# Substitutions in a minibinder against a cyanobacterial VapC toxin

The starting design was a 66-residue minibinder that rested two helices, joined by an acidic loop, against a largely helical face of its target, a VapC family toxin of a type II toxin-antitoxin system from Cyanophyceae. All structures and binding effects were predicted computationally rather than measured.

Target sequence: MIGKDRQALVRVETLYLETSILGYLTARSTPNPIVTANIEVTKEWWRSRRSAFEIYVSRAVLNEVSRGDAEMAALRLDFIRGFRLLGIDRSVEELAARFLLETNLPPKAEIDALHIATATVHRMNYLLTWNCKHIANATIGRKLRQISLDLGYELPIICTPYELLAE

Starting design: QSRLEQLEEEAEDRLRSARRAFYDALDDDDDDDDDDDEAELLQILEDFIKAVKENKKVQKALKKLQ

The two are predicted to dock like this:
């Protein structure tokens, strides 16, 4: 008889939180109305929807959020200090290299490829990002999905906060 | 240089050291899968955040003296 373990067995969807989200969570006001809307949607998702997911980051996220102005880095780190870390092992590195080589990602998108590979090898359900140039990009996503399938993985659902506001 | 400048330099040096330790911990993770490596990284992360907060307190105090 399992007793109270029933709640531990409830399946919660897993989500990889990519670095750009933390930039929006800590962003200051701007006169740009499109950026303002994106900031507000990101903060709304964080406030009202994040508890629906088991959220993960990686050392790559920690590295990126720790750069720049120290006070802003501390603010970003403070948002994620309690999340579990996904490991970046050889399988992750090999998949990231394959992504970088076989898509139109430029060499400078090495870290972006690493985020996608980390979420993919660890079989995350979602990858949440604002990086529409190199991560949440439909053309690149199609190639990423095929590469992942060829290697026995399933690419996570790559999306922005707009797509996760509604249940 | 003034005593105030020395205090500011000391706080900035402590912050720089804590930040360096954090970066070093991030780089040093992959060779060994020891179960306590994540706990050490989280402690060094906490130390970095603390150093940022202490530096901010020093800067604020120094502005009050000016």
């Amino acid at each position: 008889m399992i007793g109270k373990d029933r709640q531990a067995l409830v399946r919660v969807e897993t989500l990889y939180l990519e670095t750009s989200i933390l930039g929006y969570l800590t962003a200051r006001s701007t006169p740009n109305p499109i950026v303002t809307a994106n900031i507000e949607v990101t903060k709304e998702w964080w406030r009202s929807r994040r508890s629906a997911f088991e959220i993960y980051v990686s050392r790559a996220v920690l590295n990126e959020v720790s750069r720049g102005d120290a006070e802003m880095a501390a603010l970003r780190l403070d948002f994620i200090r309690g999340f579990r870390l996904l490991g970046i092992d050889r399988s992750v590195e090999e998949l990231a290299a394959r992504f970088l080589l076989e898509t139109n990602l430029p060499p400078k998108a090495e870290i972006d490829a690493l985020h996608i590979a980390t979420a993919t090898v660890h079989r995350m359900n979602y990858l949440l990002t604002w990086n529409c140039k190199h991560i949440a990009n439909a053309t690149i996503g199609r190639k990423l999905r095929q590469i992942s399938l060829d290697l026995g993985y399933e690419l996570p659902i790559i999306c922005t906060p707009y797509e996760l506001l509604a249940e | 240089q003034s005593r105030l400048e020395q205090l500011e330099e000391e706080a900035e040096d402590r912050l720089r050291s804590a930040r360096r330790a954090f970066y070093d911990a991030l780089d040093d993770d992959d060779d060994d899968d020891d179960d306590d490596d994540e706990a050490e990284l989280l402690q060094i992360l906490e130390d970095f955040i603390k150093a940022v907060k202490e530096n901010k307190k020093v800067q604020k105090a120094l502005k009050k003296l000016q």

On the binder's first helix, Arg19 and Tyr23 hydrogen-bonded to the target's backbone at Ser66, with Arg19 also reaching Gly68, while Leu26 lay against the target's Arg59, Leu62 and Asn63. On the second helix, Leu45, Phe48 and Ile49 gathered around the target's Leu77, and Glu46 paired with its Arg81. Each variant was made from, and compared with, the best design up to that point, called the current lead.

## 1. Y23L, D29F and L41V

Carrying Y23L, D29F and L41V, the binder was predicted to bind much like the starting design, which remained the lead. Leu23 lacked the tyrosine's hydrogen bond to the target's Ser66. Phe29 traded a salt bridge with the target's Arg59 for packing against Arg59 and Leu85, and Val41 shifted from Arg59 and Leu62 to Leu85. New nonpolar contacts may have offset the lost polar ones.

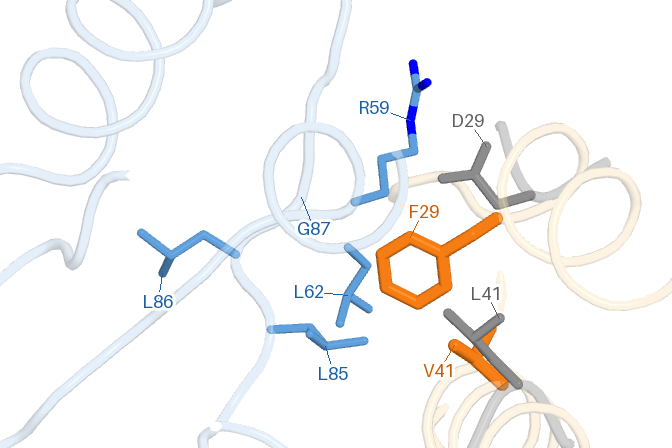
D29F and L41V near the target's Arg59, Leu62 and Leu85, with old side chains gray, new ones orange and target residues blue. In every panel, a dashed line is a polar contact in that particular model; the text counts only contacts that most of the models share.

## 2. D29N, L45R and E46D

Relative to the current lead, D29N, L45R and E46D gave a better predicted binder, and all three were carried forward. On the second helix, Arg45 kept the leucine's packing against the target's Leu77 and Arg81 and added a hydrogen bond to the Arg81 backbone, despite their like charges. Asp46 retained the salt bridge to Arg81, and the binder's Lys53 gained one with the target's Asp78. These additions plausibly outweighed the Arg59 salt bridge lost with Asn29, although no substitution could be credited individually.

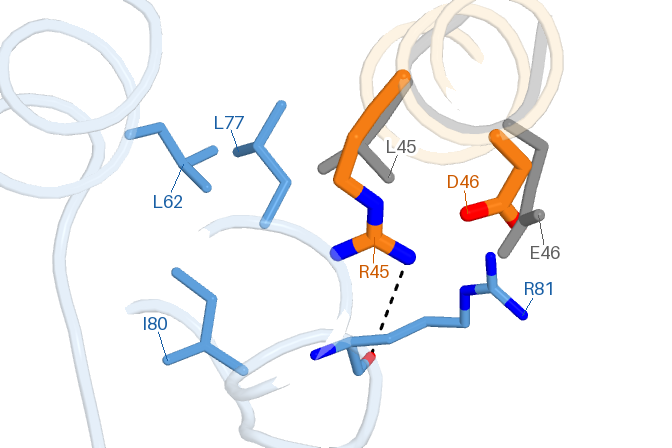
L45R and E46D beside the target's Leu77, Ile80 and Arg81.

## 3. E38Q and D46P

Introduced together, E38Q and D46P were a severe setback for predicted binding, and the complex could not be modelled reliably. Glu38 had touched the target's Leu85, and Asp46 had paired with its Arg81. Proline cannot form that salt bridge and tends to disrupt helices, making it the likelier cause.

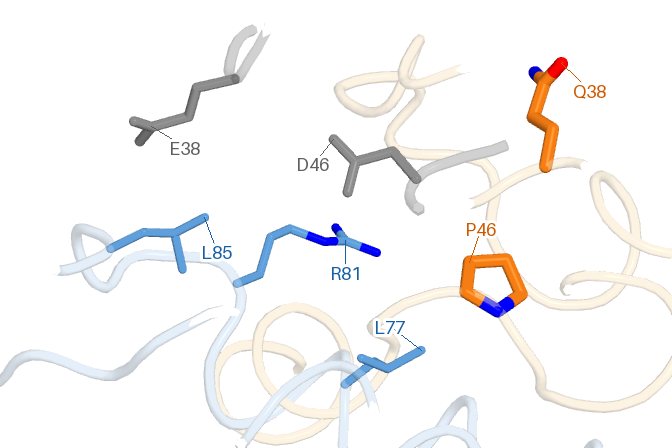
E38Q and D46P, laid onto the earlier design's pose, near the target's Leu77, Arg81 and Leu85.

## 4. L26R and E38W

L26R with E38W was predicted to reduce affinity sharply, leaving the binder's position uncertain. Leu26 had packed against the target's Leu62 and Asn63, and an arginine there would bring positive charge close to the target's Arg59. The bulk of Trp38 near the target's Leu85 may also have contributed.

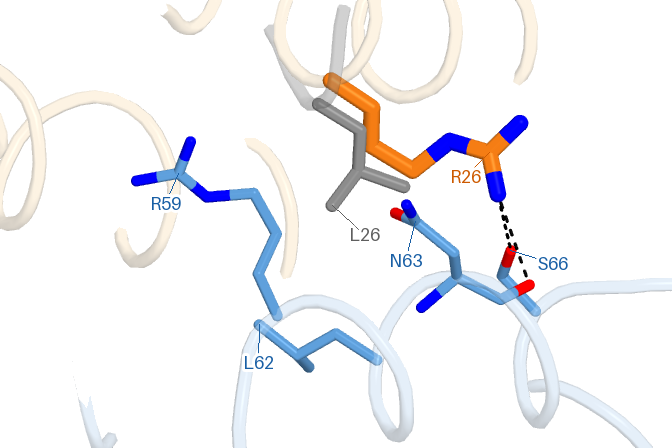
L26R among the target's Arg59, Leu62, Asn63 and Ser66.

## 5. E38Q

Once E38Q was made alone, the binder was expected to grip the target more tightly, and this variant became the current lead. The neutral Gln38 only grazed the target's Leu85, where the glutamate had packed, so the contacts did not explain the gain. The result did point to D46P as the damaging substitution in variant 3.

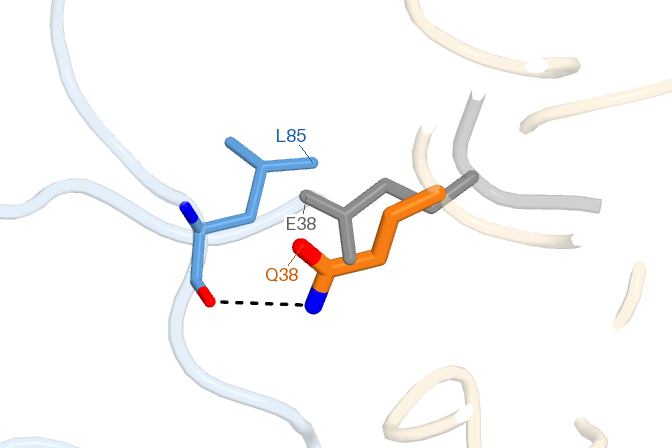
E38Q beside the target's Leu85.

## 6. D33E

According to the prediction, D33E left the binder no better or worse at holding the target, and it was not kept. In the binder's loop, Asp33 had only brushed the target's Gly87, and Glu33 made no lasting contact, so little appeared to be at stake.

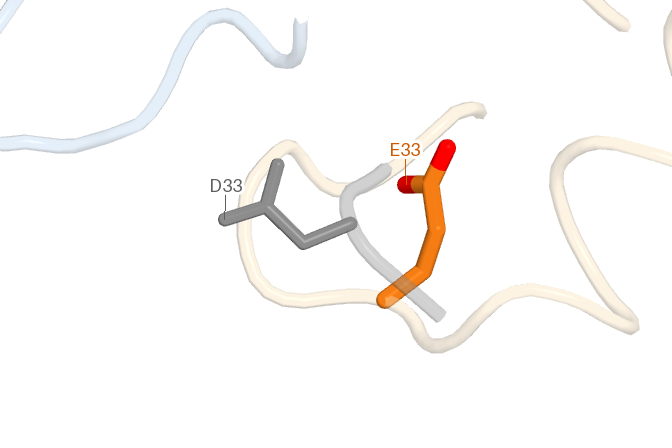
D33E, with the old binder laid onto the new pose and no target residue close enough to be drawn.

## 7. D30A

Carrying D30A, the binder was predicted to bind like the current lead, which was retained. Neither aspartate nor alanine at this loop position engaged the target consistently, suggesting that this charge was dispensable.

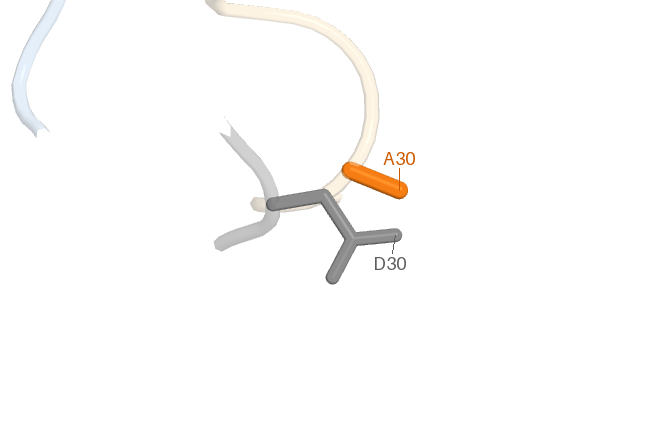
D30A, with no target residue close enough to be drawn.

## 8. L26I and K56D

Relative to the current lead, L26I and K56D made a poorer predicted binder. Ile26 still packed against the target's Leu62 and Asn63 but no longer reached Arg59. On the second helix, Lys56 had rested against the target's Glu71, whereas Asp56 placed a like charge beside it. Altered shape, repulsion or both could have been responsible.

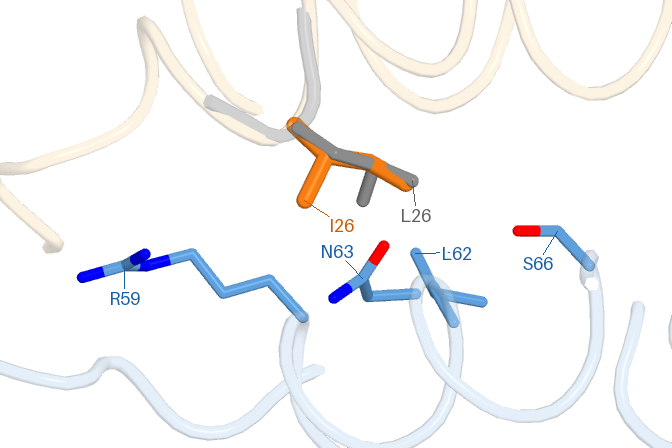
L26I among the target's Arg59, Leu62, Asn63 and Ser66.

## 9. Q38N and I49W

Introduced into the current lead, Q38N and I49W were a major setback for predicted binding, with no dependable placement of the binder. Gln38 had been only marginally in contact with the target, but Ile49 had sat against its Ala74 and Leu77. Tryptophan was probably too large for that space, although it was not tested alone.

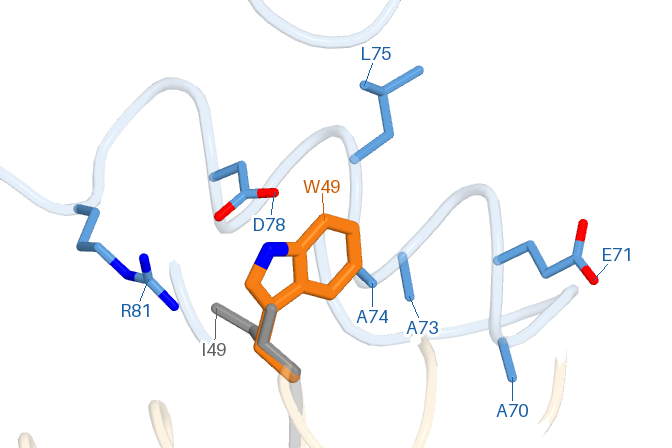
I49W, laid onto the earlier design's pose, near the target's Ala74, Asp78 and Arg81.

## 10. L26V, N29E and K53R

Compared with the current lead, L26V, N29E and K53R were predicted to reduce affinity. Val26 touched only the target's Asn63, giving up Arg59 and Leu62. Glu29 restored a salt bridge to Arg59 but also approached the target's like-charged Glu93, while Arg53 reproduced the lysine's pairing with Asp78. As in variant 8, the decline accompanied reduced packing at position 26, a plausible shared cause.

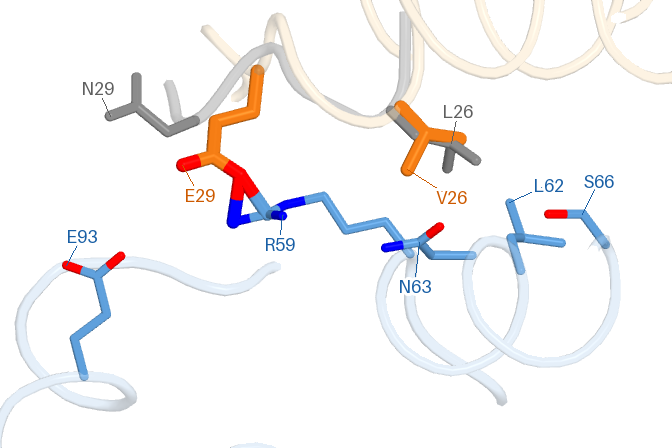
L26V and N29E near the target's Arg59, Leu62, Asn63 and Glu93.

## 11. L26R

Once L26R was made alone, the binder was expected to grip the target far more loosely, and no reliable complex emerged. This substitution could therefore have accounted for variant 4 without E38W. Leucine had fitted against the target's Arg59, Leu62 and Asn63, a site that presumably could not accommodate a long, positively charged side chain.

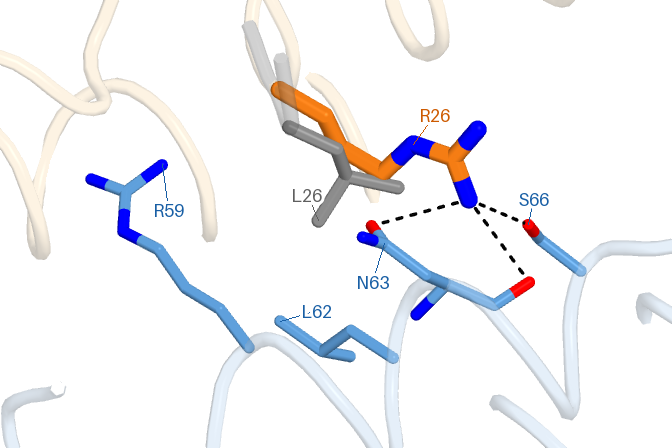
L26R beside the target's Arg59, Leu62, Asn63 and Ser66.

## 12. L26S, D32G and K53E

According to the prediction, L26S, D32G and K53E made the binder much worse at holding the target, and its orientation was unresolved. Small, polar Ser26 was unlikely to reproduce the leucine's packing, and Glu53 would face the target's Asp78 with a like charge where lysine had formed a salt bridge. The loop's Asp32 had had no consistent contact to lose.

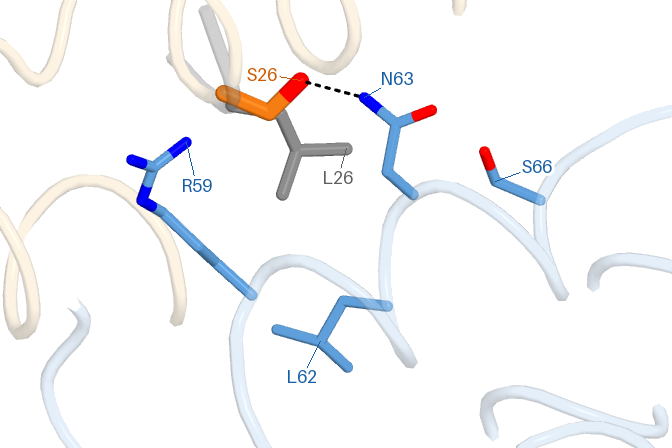
L26S among the target's Arg59, Leu62, Asn63 and Ser66.

## 13. I49T

Carrying I49T, the binder was predicted to bind far worse than the current lead. Thr49 still touched the target's Ala74 and Leu77 and even hydrogen-bonded to Arg81, but the binder's Arg45 lost its bond to the Arg81 backbone. A smaller, polar side chain probably covered this nonpolar patch less well. With variant 9, this suggested that both size and hydrophobicity mattered at position 49.

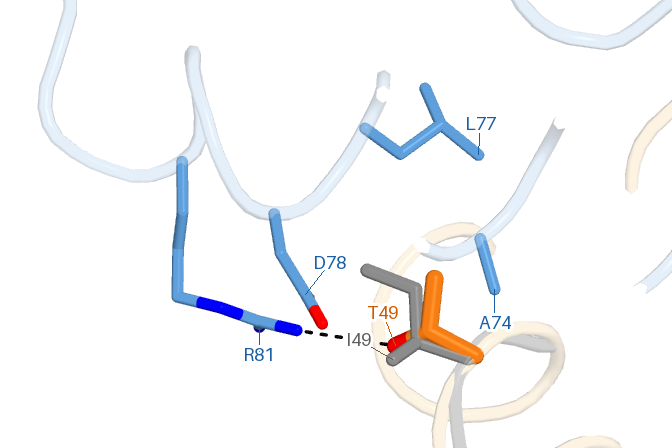
I49T beside the target's Ala74, Leu77, Asp78 and Arg81.

## 14. F22W, D33L and R45V

F22W, D33L and R45V gave a binder predicted to be roughly equivalent to the current lead, and they were not adopted. Trp22 kept the phenylalanine's contact with the target's Leu77, reached Leu62 and hydrogen-bonded to Ser66, while Leu33 packed against Leu85. Val45 retained Leu77 but lost Arg81, and the binder's Lys53 parted from the target's Asp78. Gains and losses may have cancelled.

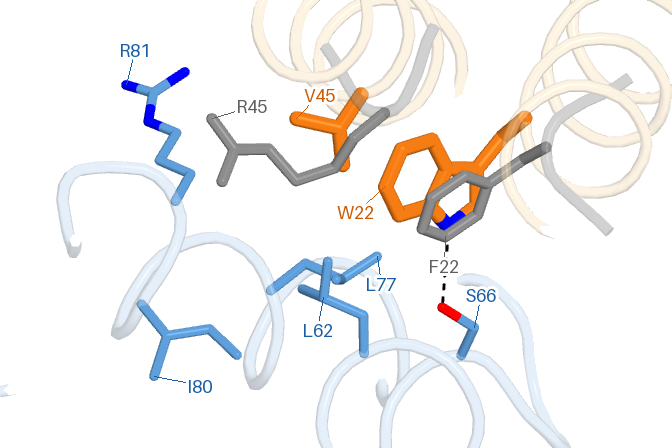
F22W and R45V near the target's Leu62, Ser66, Leu77 and Arg81.

## 15. L15Q and K50E

Introduced together, L15Q and K50E improved predicted binding, and the variant became the current lead. On the first helix, Gln15 merely skimmed the target's Ala70, as leucine had. On the second, Lys50 had made no stable contact, whereas Glu50 formed a salt bridge with the target's Arg81, against which the binder's Asp46 now also packed. This charge complementarity was the likelier source of the gain, although K50E was not tested separately.

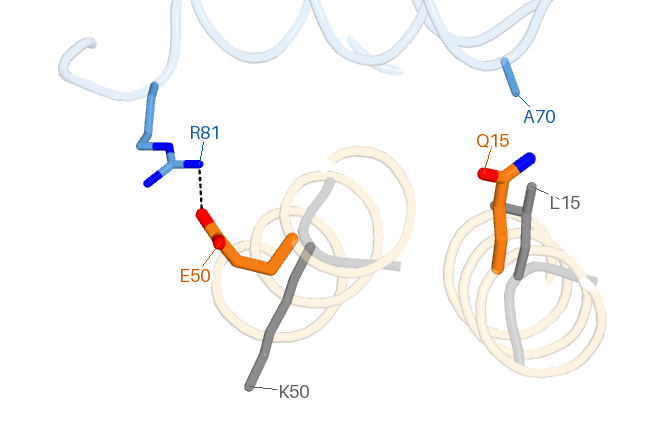
L15Q and K50E with the target's Ala70 and Arg81.

## 16. R19I, Y23F and L41W

Compared with the current lead, R19I, Y23F and L41W were predicted to reduce affinity greatly, and the binding mode became uncertain. Ile19 and Phe23 lacked the groups that had hydrogen-bonded to the target's backbone at Ser66 and Gly68. Since variant 1 had tolerated losing Tyr23, suspicion fell more on R19I, or on the bulk of Trp41 where leucine had lightly touched the target's Arg59, Leu62 and Leu85.

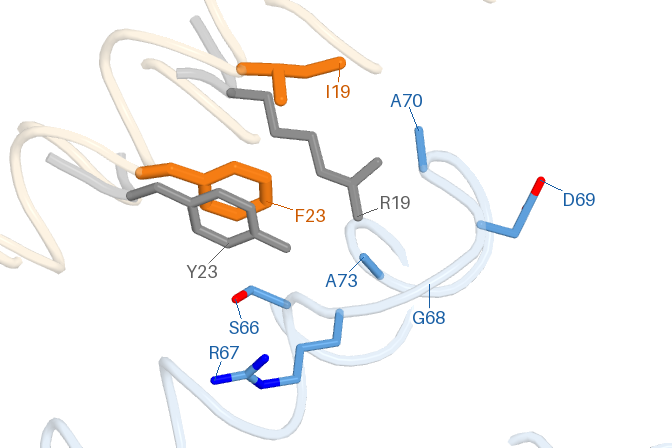
R19I and Y23F, laid onto the earlier design's pose, near the target's Ser66, Gly68 and Ala70.

## 17. D31N, R45F and V52Y

Once D31N, R45F and V52Y were made, the binder was expected to grip the target far more loosely. Asn31 lost the aspartate's hydrogen bond to the backbone of the target's Ile88. Phe45 packed broadly against the target's Leu62, Leu77, Ile80 and Arg81, but without arginine's backbone bond. Tyr52 kept Ala74 while losing Ala70 and Glu71, and the binder's Arg19 lost its contacts with Ser66, Gly68 and Ala70. The larger side chains may have shifted the binder on the target.

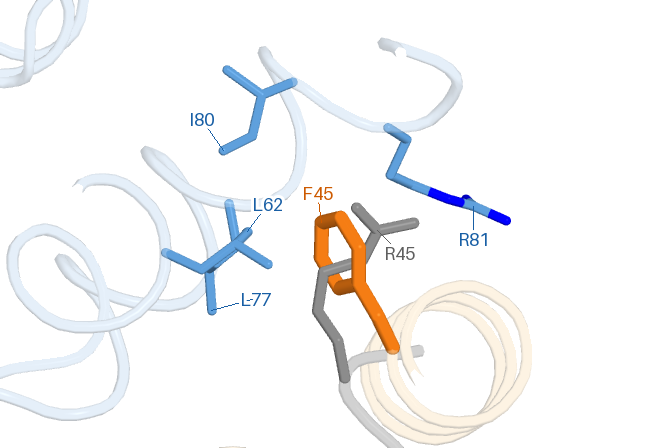
R45F among the target's Leu62, Leu77, Ile80 and Arg81.

## What the predictions favored

The best design was variant 15, which had accumulated L15Q, D29N, E38Q, L45R, E46D and K50E. It was predicted to bind far better than the starting design, with a confidently modelled interface.

Final design: QSRLEQLEEEAEDRQRSARRAFYDALDDNDDDDDDDDQAELLQIRDDFIEAVKENKKVQKALKKLQ

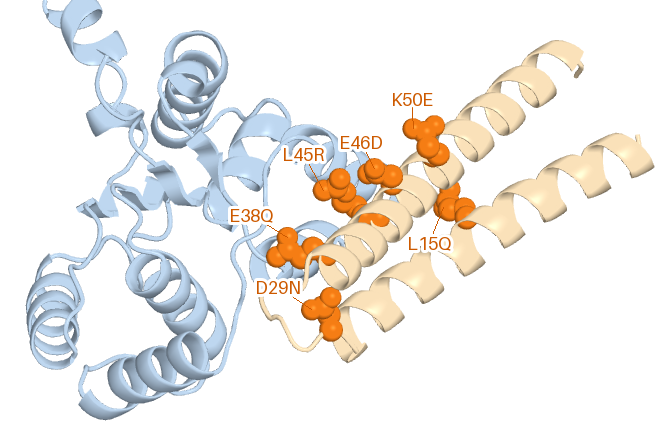
The final complex, with the target pale blue, the binder pale orange and side chains that differ from the start as orange spheres.

The predictions favored medium-sized hydrophobic side chains at two binder positions: leucine at 26, against the target's Leu62 and Asn63, and isoleucine at 49, against its Leu77. Both had evidence from single substitutions. Phe22, Phe48 and Val52 completed the packing.

Around this core, they favored acidic residues at 46 and 50 for the target's Arg81, a basic residue at 53 for its Asp78, and glutamine over glutamate at 38. Arg19, Tyr23, Asp31 and Arg45 bonded to the target's backbone, although Tyr23 and Arg45 could be replaced alongside other changes. Loop positions 30 and 33 appeared tolerant.

The predictions argued most directly against arginine at 26 and threonine at 49. Less certainly, because these came in combination, they disfavored smaller or branched-near-the-backbone side chains at 26, proline at 46, the loss of Arg19, large aromatics at 41, 49 or 52, and acidic residues facing the target's Glu71 or Asp78.